Interviewer: The target is a DUF5659 domain-containing protein from Bacteria candidate phyla, with this sequence: MDKNKNIYATWRTDSLYLSAFLLARGLTLSTIEKLSNKKSLFVFVDSPNRQLWLDQYNFSTEDSSTCLIDPRKLVSAIKSLKEKLYQNDF

The starting design is a 75-residue minibinder: GVYKFRYDYYFNGEFMSSNIRIEAKSKKEAKKLVKKVLKKAEKKGAKVVAYRVEKGEVKYLPEMQPKMLKKILSN

A model of the two together, with the target as the first chain:
């Protein structure tokens, strides 16, 4: 059978808080890549919604409801990502 | 052929990197698609600091279908 299984897009950021927002919105975290002792990249499965949500995070104003998120979901996502950063030891 | 396209950029001081799979009949065609992606990203405020296009074998990641990629590029 055909080995043309496509690799789909991935998207990376070093931002904990942006990553938490995207995770809380429903973007799938694929892995965390350690680049150095002090730098890690959060690697997501990319999707059409990622650009939309990124724009909402970076461009929303107080007149806009586009960046609304449950703050408890955001805090939970932050804690989860921090835990995963440290669990990479074992 | 299959090409890997990666571009690294800053937006609002935060580092980001996109890694995209391109199917194109030539490197020339792949570069045309790359130009469109970079142009759209810069129009949205991204400061692109590096990019690379390589012909390449890819590992499996069950993610985005090629037609979804075309949709993103046409948006």
């Amino acid at each position: 059978m055909d080995k043309n299984k496509n690799i789909y897009a991935t998207w990376r950021t070093d931002s904990l808080y942006l990553s938490a927002f995207l995770l809380a919105r429903g973007l799938t975290l694929s892995t965390i890549e350690k680049l150095s002792n002090k730098k890690s990249l959060f690697v997501f499965v990319d999707s059409p919604n990622r650009q939309l949500w990124l724009d909402q995070y970076n461009f929303s104003t107080e007149d806009s409801s586009t960046c609304l998120i449950d703050p408890r979901k955001l805090v939970s996502a932050i804690k989860s990502l921090k835990e995963k950063l440290y669990q990479n030891d074992f | 052929g299959v090409y890997k396209f990666r571009y690294d950029y800053y937006f609002n001081g935060e580092f980001m990197s996109s890694n995209i799979r391109i199917e194109a009949k030539s490197k020339k065609e792949a570069k045309k698609l790359v130009k469109k992606v970079l142009k759209k990203a810069e129009k949205k405020g991204a400061k692109v600091v590096a990019y690379r296009v390589e012909k390449g074998e890819v590992k499996y990641l069950p993610e985005m279908q090629p037609k979804m990629l075309k949709k993103i590029l046409s948006n």

How does it sit?

Designer: Its second strand pairs with a target strand, with binder F15, S17 and N19 making backbone hydrogen bonds to target D14, R12 and T10. Binder Y9 and M16 meet target W11, and binder K44 forms a salt bridge with target D55. A binder loop and the following helix rest on target I7 and D46 to P48. All structures and effects on binding here are computed, not measured.

Interviewer: Taking that as our reference, is S17A+K44L+L61H predicted to improve binding, or is it a liability?

Designer: A predicted liability, with no reliable pose. Binder S17 loses the hydroxyl it had beside target R12, leucine cannot reproduce K44's salt bridge, and a polar ring replaces loop residue L61, which grazed target Y8. Any of these could be responsible.

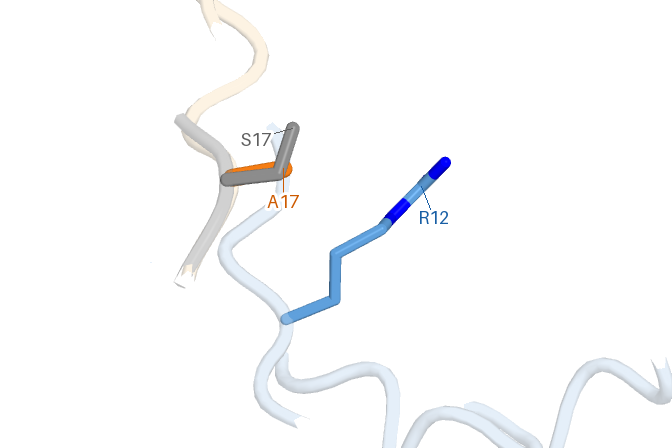
Binder S17A beside target R12, with the old side chain gray, the new one orange and target residues blue. The close-ups each come from a single predicted structure, whose polar contacts are dashed; the text counts only contacts that most of the models share.

Interviewer: Assume V58M+K59L+Q65M were introduced. Is binding predicted to drop?

Designer: Yes, and the placement becomes uncertain. In the reference, binder V58 rests on target I7, K59 brushes it, and Q65 has no lasting contact. The extra hydrophobic surface brings no apparent reward.

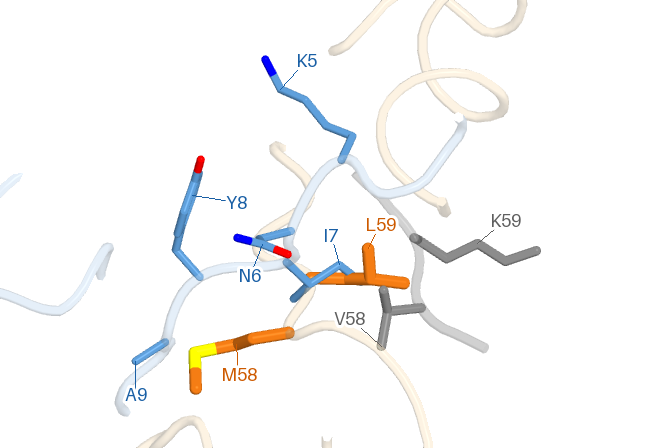
Binder K59L and V58M, overlaid on the earlier pose, near target K5 to A9.

Interviewer: Judge K59M alone: does modelled binding drop?

Designer: Yes, it drops, again without a dependable pose. Methionine keeps much of lysine's length but removes its charge. The faint contact with target I7 doesn't explain why that matters.

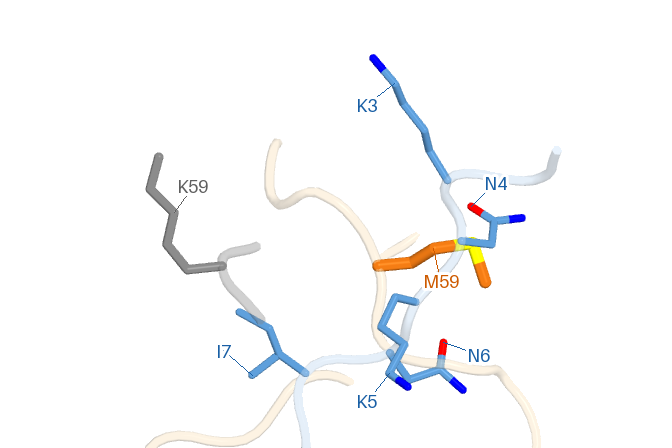
Binder K59M, overlaid on the earlier pose, near target K3 to I7.

Interviewer: Is P62F expected to keep, gain or lose binding?

Designer: It is likely to lose binding, and no convincing pose emerges. Binder P62 only grazes target Y8. A large aromatic ring may be hard to accommodate in this loop.

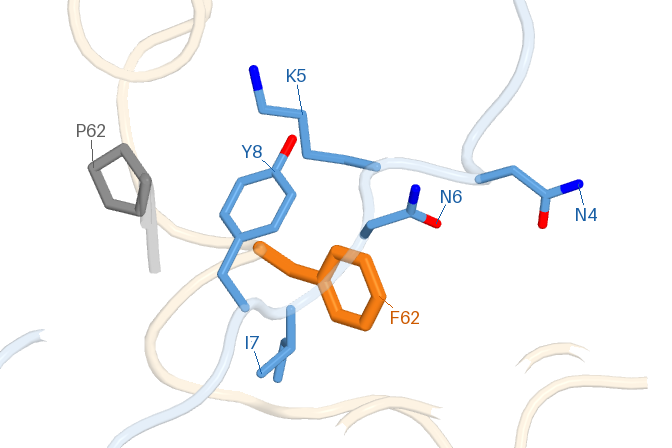
Binder P62F, overlaid on the earlier pose, near target N4 to Y8.

Interviewer: Does E14V impair predicted binding?

Designer: No, predicted binding improves, and this becomes the reference. Binder position 14 gives up a hydrogen bond to target S15 but still packs there as the pose shifts. Valine favors strands, and removing a negative charge near target D14 may also help.

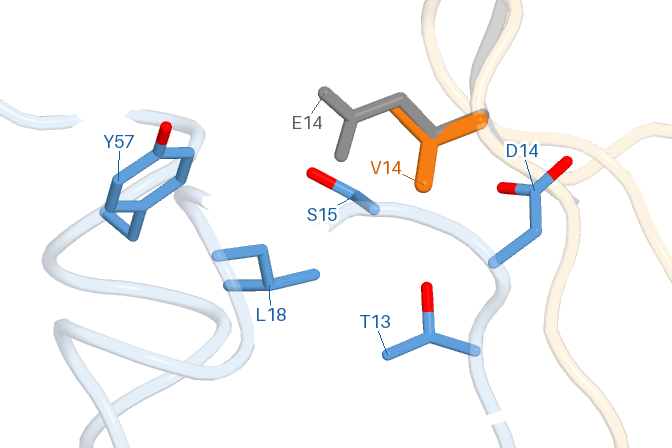
Binder E14V with target T13, D14, S15, L18 and Y57.

Interviewer: Is K4R+I20L a predicted improvement or a liability?

Designer: A predicted improvement, so both mutations join E14V in the reference. Binder position 4, on the first strand, has no persistent target contact before or after, and position 20, on the second, still just brushes target D46. The pose moves, but these contacts don't explain the gain.

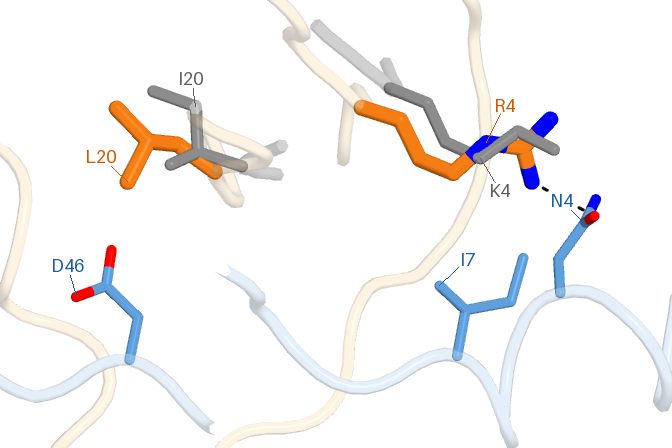
Binder I20L and K4R with target N4, I7 and D46.

Interviewer: Suppose we add S17K+K59Q. Is binding predicted to fall?

Designer: Yes, steeply. In the current reference, binder K59 makes backbone hydrogen bonds with target I7 and A9, and glutamine loses them as the pose shifts. Binder K17 retains serine's contacts with target R12, though it brings two positive charges together. Either change could hurt.

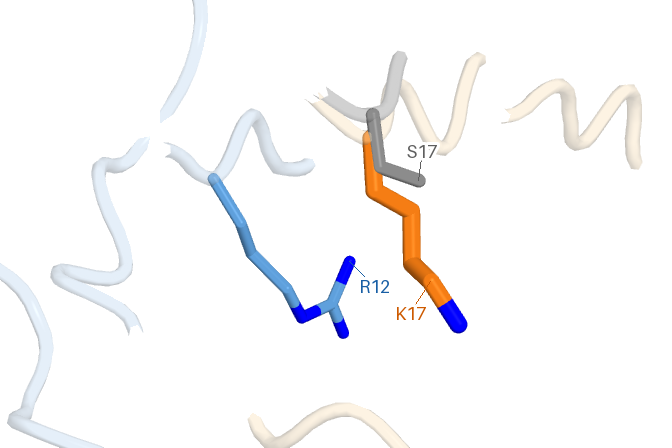
Binder S17K beside target R12.

Interviewer: Judge V58L: does computed binding drop?

Designer: No, it holds about steady. Binder V58 now lies against target A9, and the longer leucine also reaches I7. This loop position seems to accept either hydrophobic side chain, and the reference keeps valine.

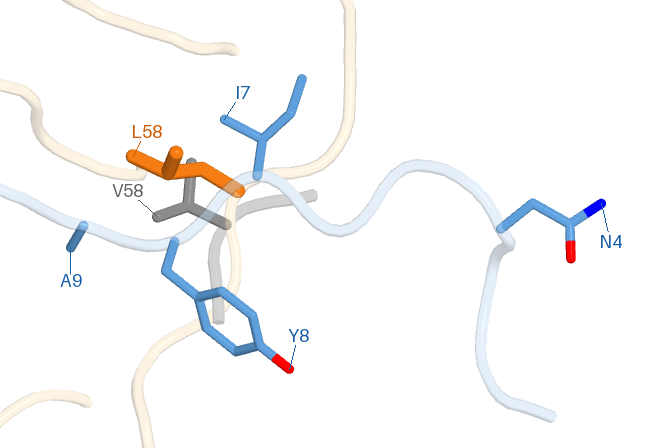
Binder V58L with target N4, I7, Y8 and A9.

Interviewer: Should we expect F11K+E57K+M64D to keep, gain or lose binding?

Designer: It is likely to lose binding. The pose shifts, and binder position 11 trades packing on target N58 and F59 for a salt bridge with D55. Binder M64 lay against target V45 and P48, which aspartate doesn't engage, while position 57 stays out of contact. The new charge pair probably can't repay the lost packing.

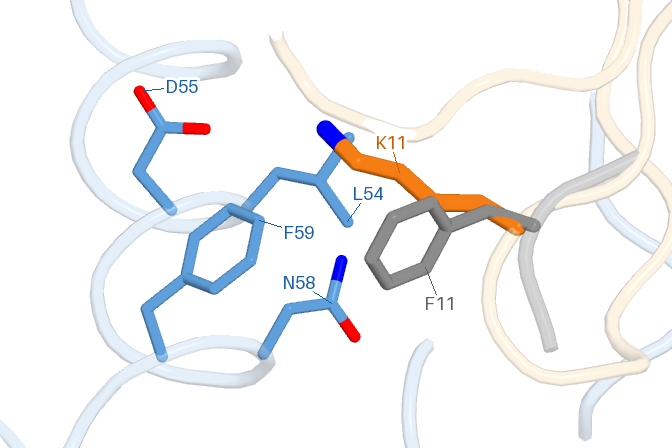
Binder F11K with target L54, D55, N58 and F59.

Interviewer: Does N19E impair binding in the predictions?

Designer: No, predicted binding is left about the same, and the reference stands. Binder E19 keeps the backbone bond to target T10 and adds a salt bridge with R12. As the pose adjusts, binder F11 gains contact with target L54, but V14 leaves target S15 and F15 loses its hydrogen bonds to target D14. Gains and losses may cancel.

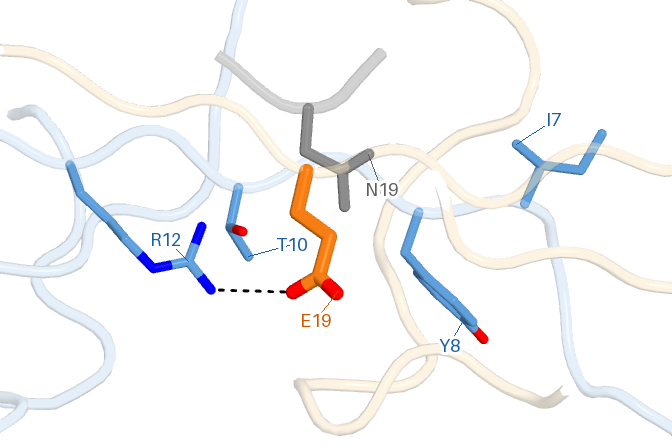
Binder N19E with target I7, Y8, T10 and R12.

Interviewer: Would N19Q+E57R+V58P improve modelled binding, or be a liability?

Designer: It's a predicted liability, with a shifted pose. Binder Q19 preserves the backbone bond to target T10, and position 57 still makes no stable contact. Proline at 58 loses valine's packing on target A9 and restricts the backbone beside binder K59, making it a plausible but unproven cause.

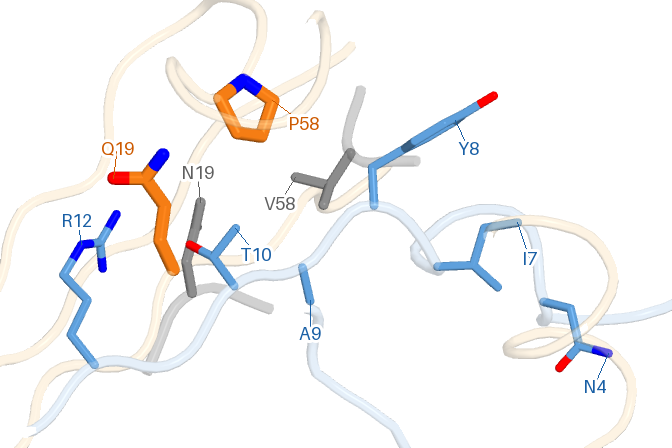
Binder N19Q and V58P with target N4, I7 to T10, and R12.

Interviewer: Assume S17W+S18F. Is binding predicted to drop?

Designer: Yes, sharply, with no credible pose. Binder S17 pairs with target R12, while S18 lightly touches target T10, W11 and R50. Two bulky rings probably crowd the paired strands.

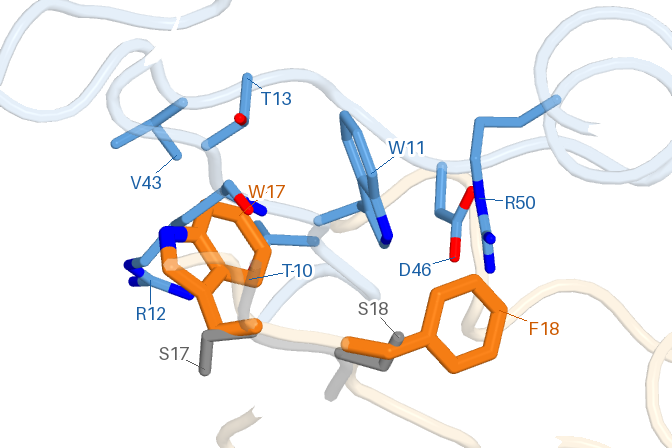
Binder S17W and S18F, overlaid on the earlier pose, near target T10 to T13, V43, D46 and R50.

Interviewer: Judge S17H+E57Y+K59M: does predicted binding drop?

Designer: Yes, predicted binding drops a long way, and the pose is unresolved. Binder E57 had no regular target contact, but S17 and K59 both made backbone bonds, to target R12 and to I7 and A9 respectively. K59M was already unfavorable alone in the starting design, so histidine needn't be the cause.

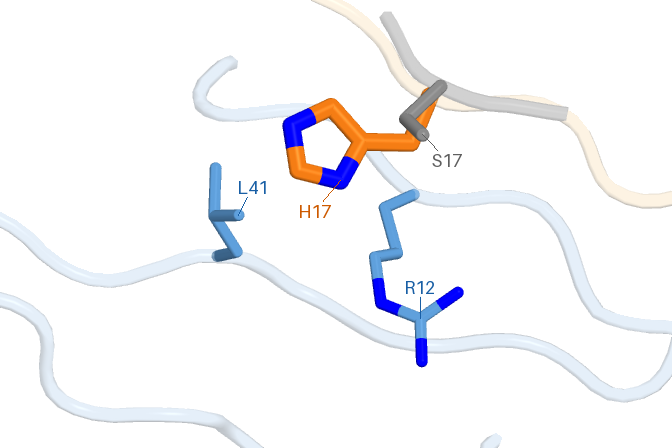
Binder S17H, overlaid on the earlier pose, near target R12 and L41.

Interviewer: Is F11M+P62S+K71F expected to keep, gain or lose binding?

Designer: It is likely to gain a great deal, and all three enter the reference. Binder M11 keeps packing on target F59, though not N58, and S62 now brushes target V45. In the binder's second helix, F71 settles onto target P48 and Q51, where lysine only grazed P48. Binder Q65 also gains hydrogen bonds to the backbone of target A9 and D46. An aromatic ring suits a proline surface, and serine may let the loop settle, but the credit belongs to the set.

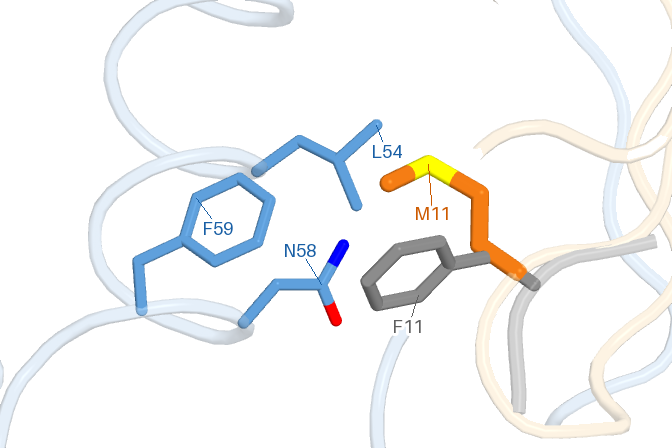
Binder F11M with target L54, N58 and F59.

Interviewer: Does R4Y+V14N+M68T impair computed binding?

Designer: Yes, predicted binding is badly impaired. Binder R4 has come to rest on target I7, and M68 covers target D46 to P48; neither replacement holds those contacts. Binder N14 still meets target S15. The pose shifts, and although binder N12 gains a hydrogen bond to target N58, M11 leaves target F59 and K59 loses its bond to target I7. The damage appears widely spread.

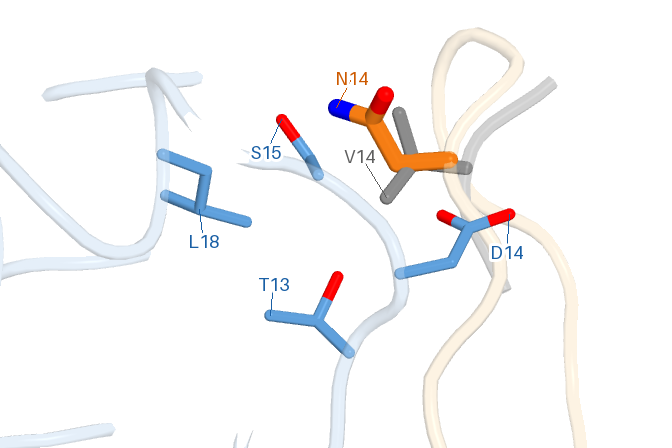
Binder V14N with target T13, D14, S15 and L18.

Interviewer: Is F15L+N19E+K59M predicted to help, or is it a liability?

Designer: A large predicted liability. Binder L15 keeps its backbone bonds but no longer reaches target L41, and E19 loses one hydrogen bond to target T10. Binder K59 was bonded to target N6, I7 and A9 and packed on Y8, whereas methionine only skims N6. Binder Q65 also loses its bond to target A9. Lysine may help position this loop, though the other mutations could contribute.

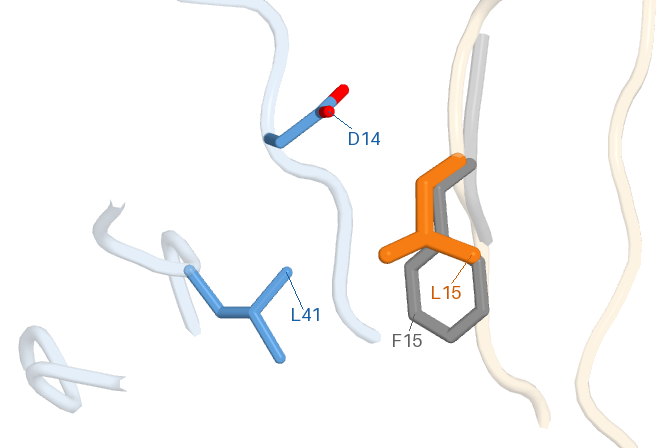
Binder F15L with target D14 and L41.

Interviewer: With Y9L+V14I introduced, is binding predicted to drop?

Designer: Yes, markedly, leaving no trustworthy pose. Leucine cannot make binder Y9's hydrogen bond to target W11, while isoleucine only modestly enlarges the side chain against target S15. Losing tyrosine seems the likelier cause, but it isn't isolated.

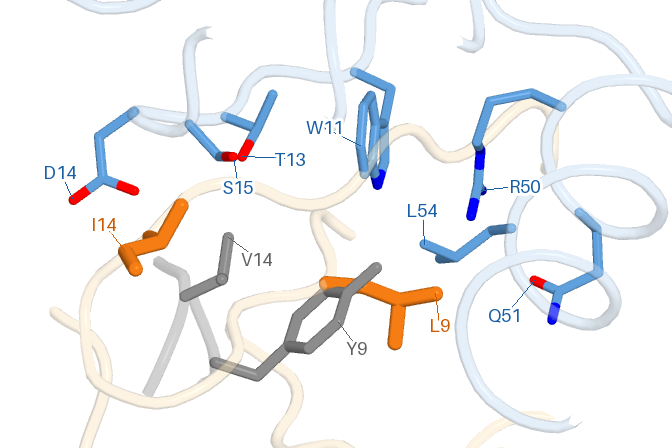
Binder V14I and Y9L, overlaid on the earlier pose, near target W11, T13 to S15, R50, Q51 and L54.

Interviewer: Judge M68L: does modelled binding drop?

Designer: No, it stays roughly level. Leucine covers target D46, S47 and P48 as methionine does, although binder M64 loses contact with P48. Either side chain seems large enough for this patch, and the reference keeps methionine.

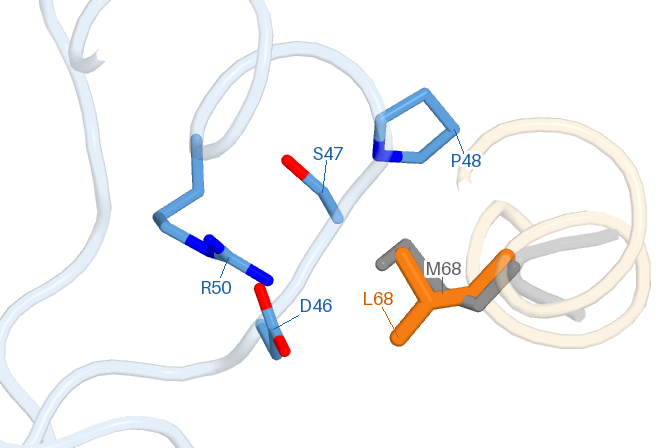
Binder M68L with target D46, S47, P48 and R50.

Interviewer: Which design comes out best overall?

Designer: The one carrying K4R+F11M+E14V+I20L+P62S+K71F, which has a confidently modelled interface and far better predicted binding than the start: GVYRFRYDYYMNGVFMSSNLRIEAKSKKEAKKLVKKVLKKAEKKGAKVVAYRVEKGEVKYLSEMQPKMLKFILSN

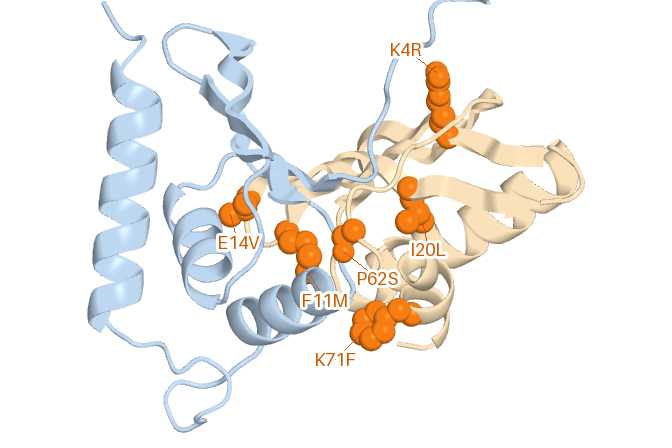
The final complex, with the target pale blue, the binder pale orange and side chains that differ from the start as orange spheres.

Interviewer: What does this target want from a binder?

Designer: The predictions favor strand pairing through binder positions 15, 17 and 19, with phenylalanine at 15 reaching target L41, small serines at 17 and 18, and valine over glutamate at 14. Alongside, binder Y9 and M16 meet target W11, M11 meets target F59, and K44 pairs with target D55.

In the binder's loop they favor valine or leucine at 58 and lysine at 59, against target N6 to A9. Beyond that, the best design has serine at 62, Q65 bonding to the target backbone, and hydrophobic side chains around target P48: methionine at 64, methionine or leucine at 68, and phenylalanine at 71.

They argue against replacing binder K59, crowding the paired strand, putting phenylalanine at 62, or trading hydrophobic packing for charge. Many of these preferences come from combined mutations, so individual contributions remain uncertain.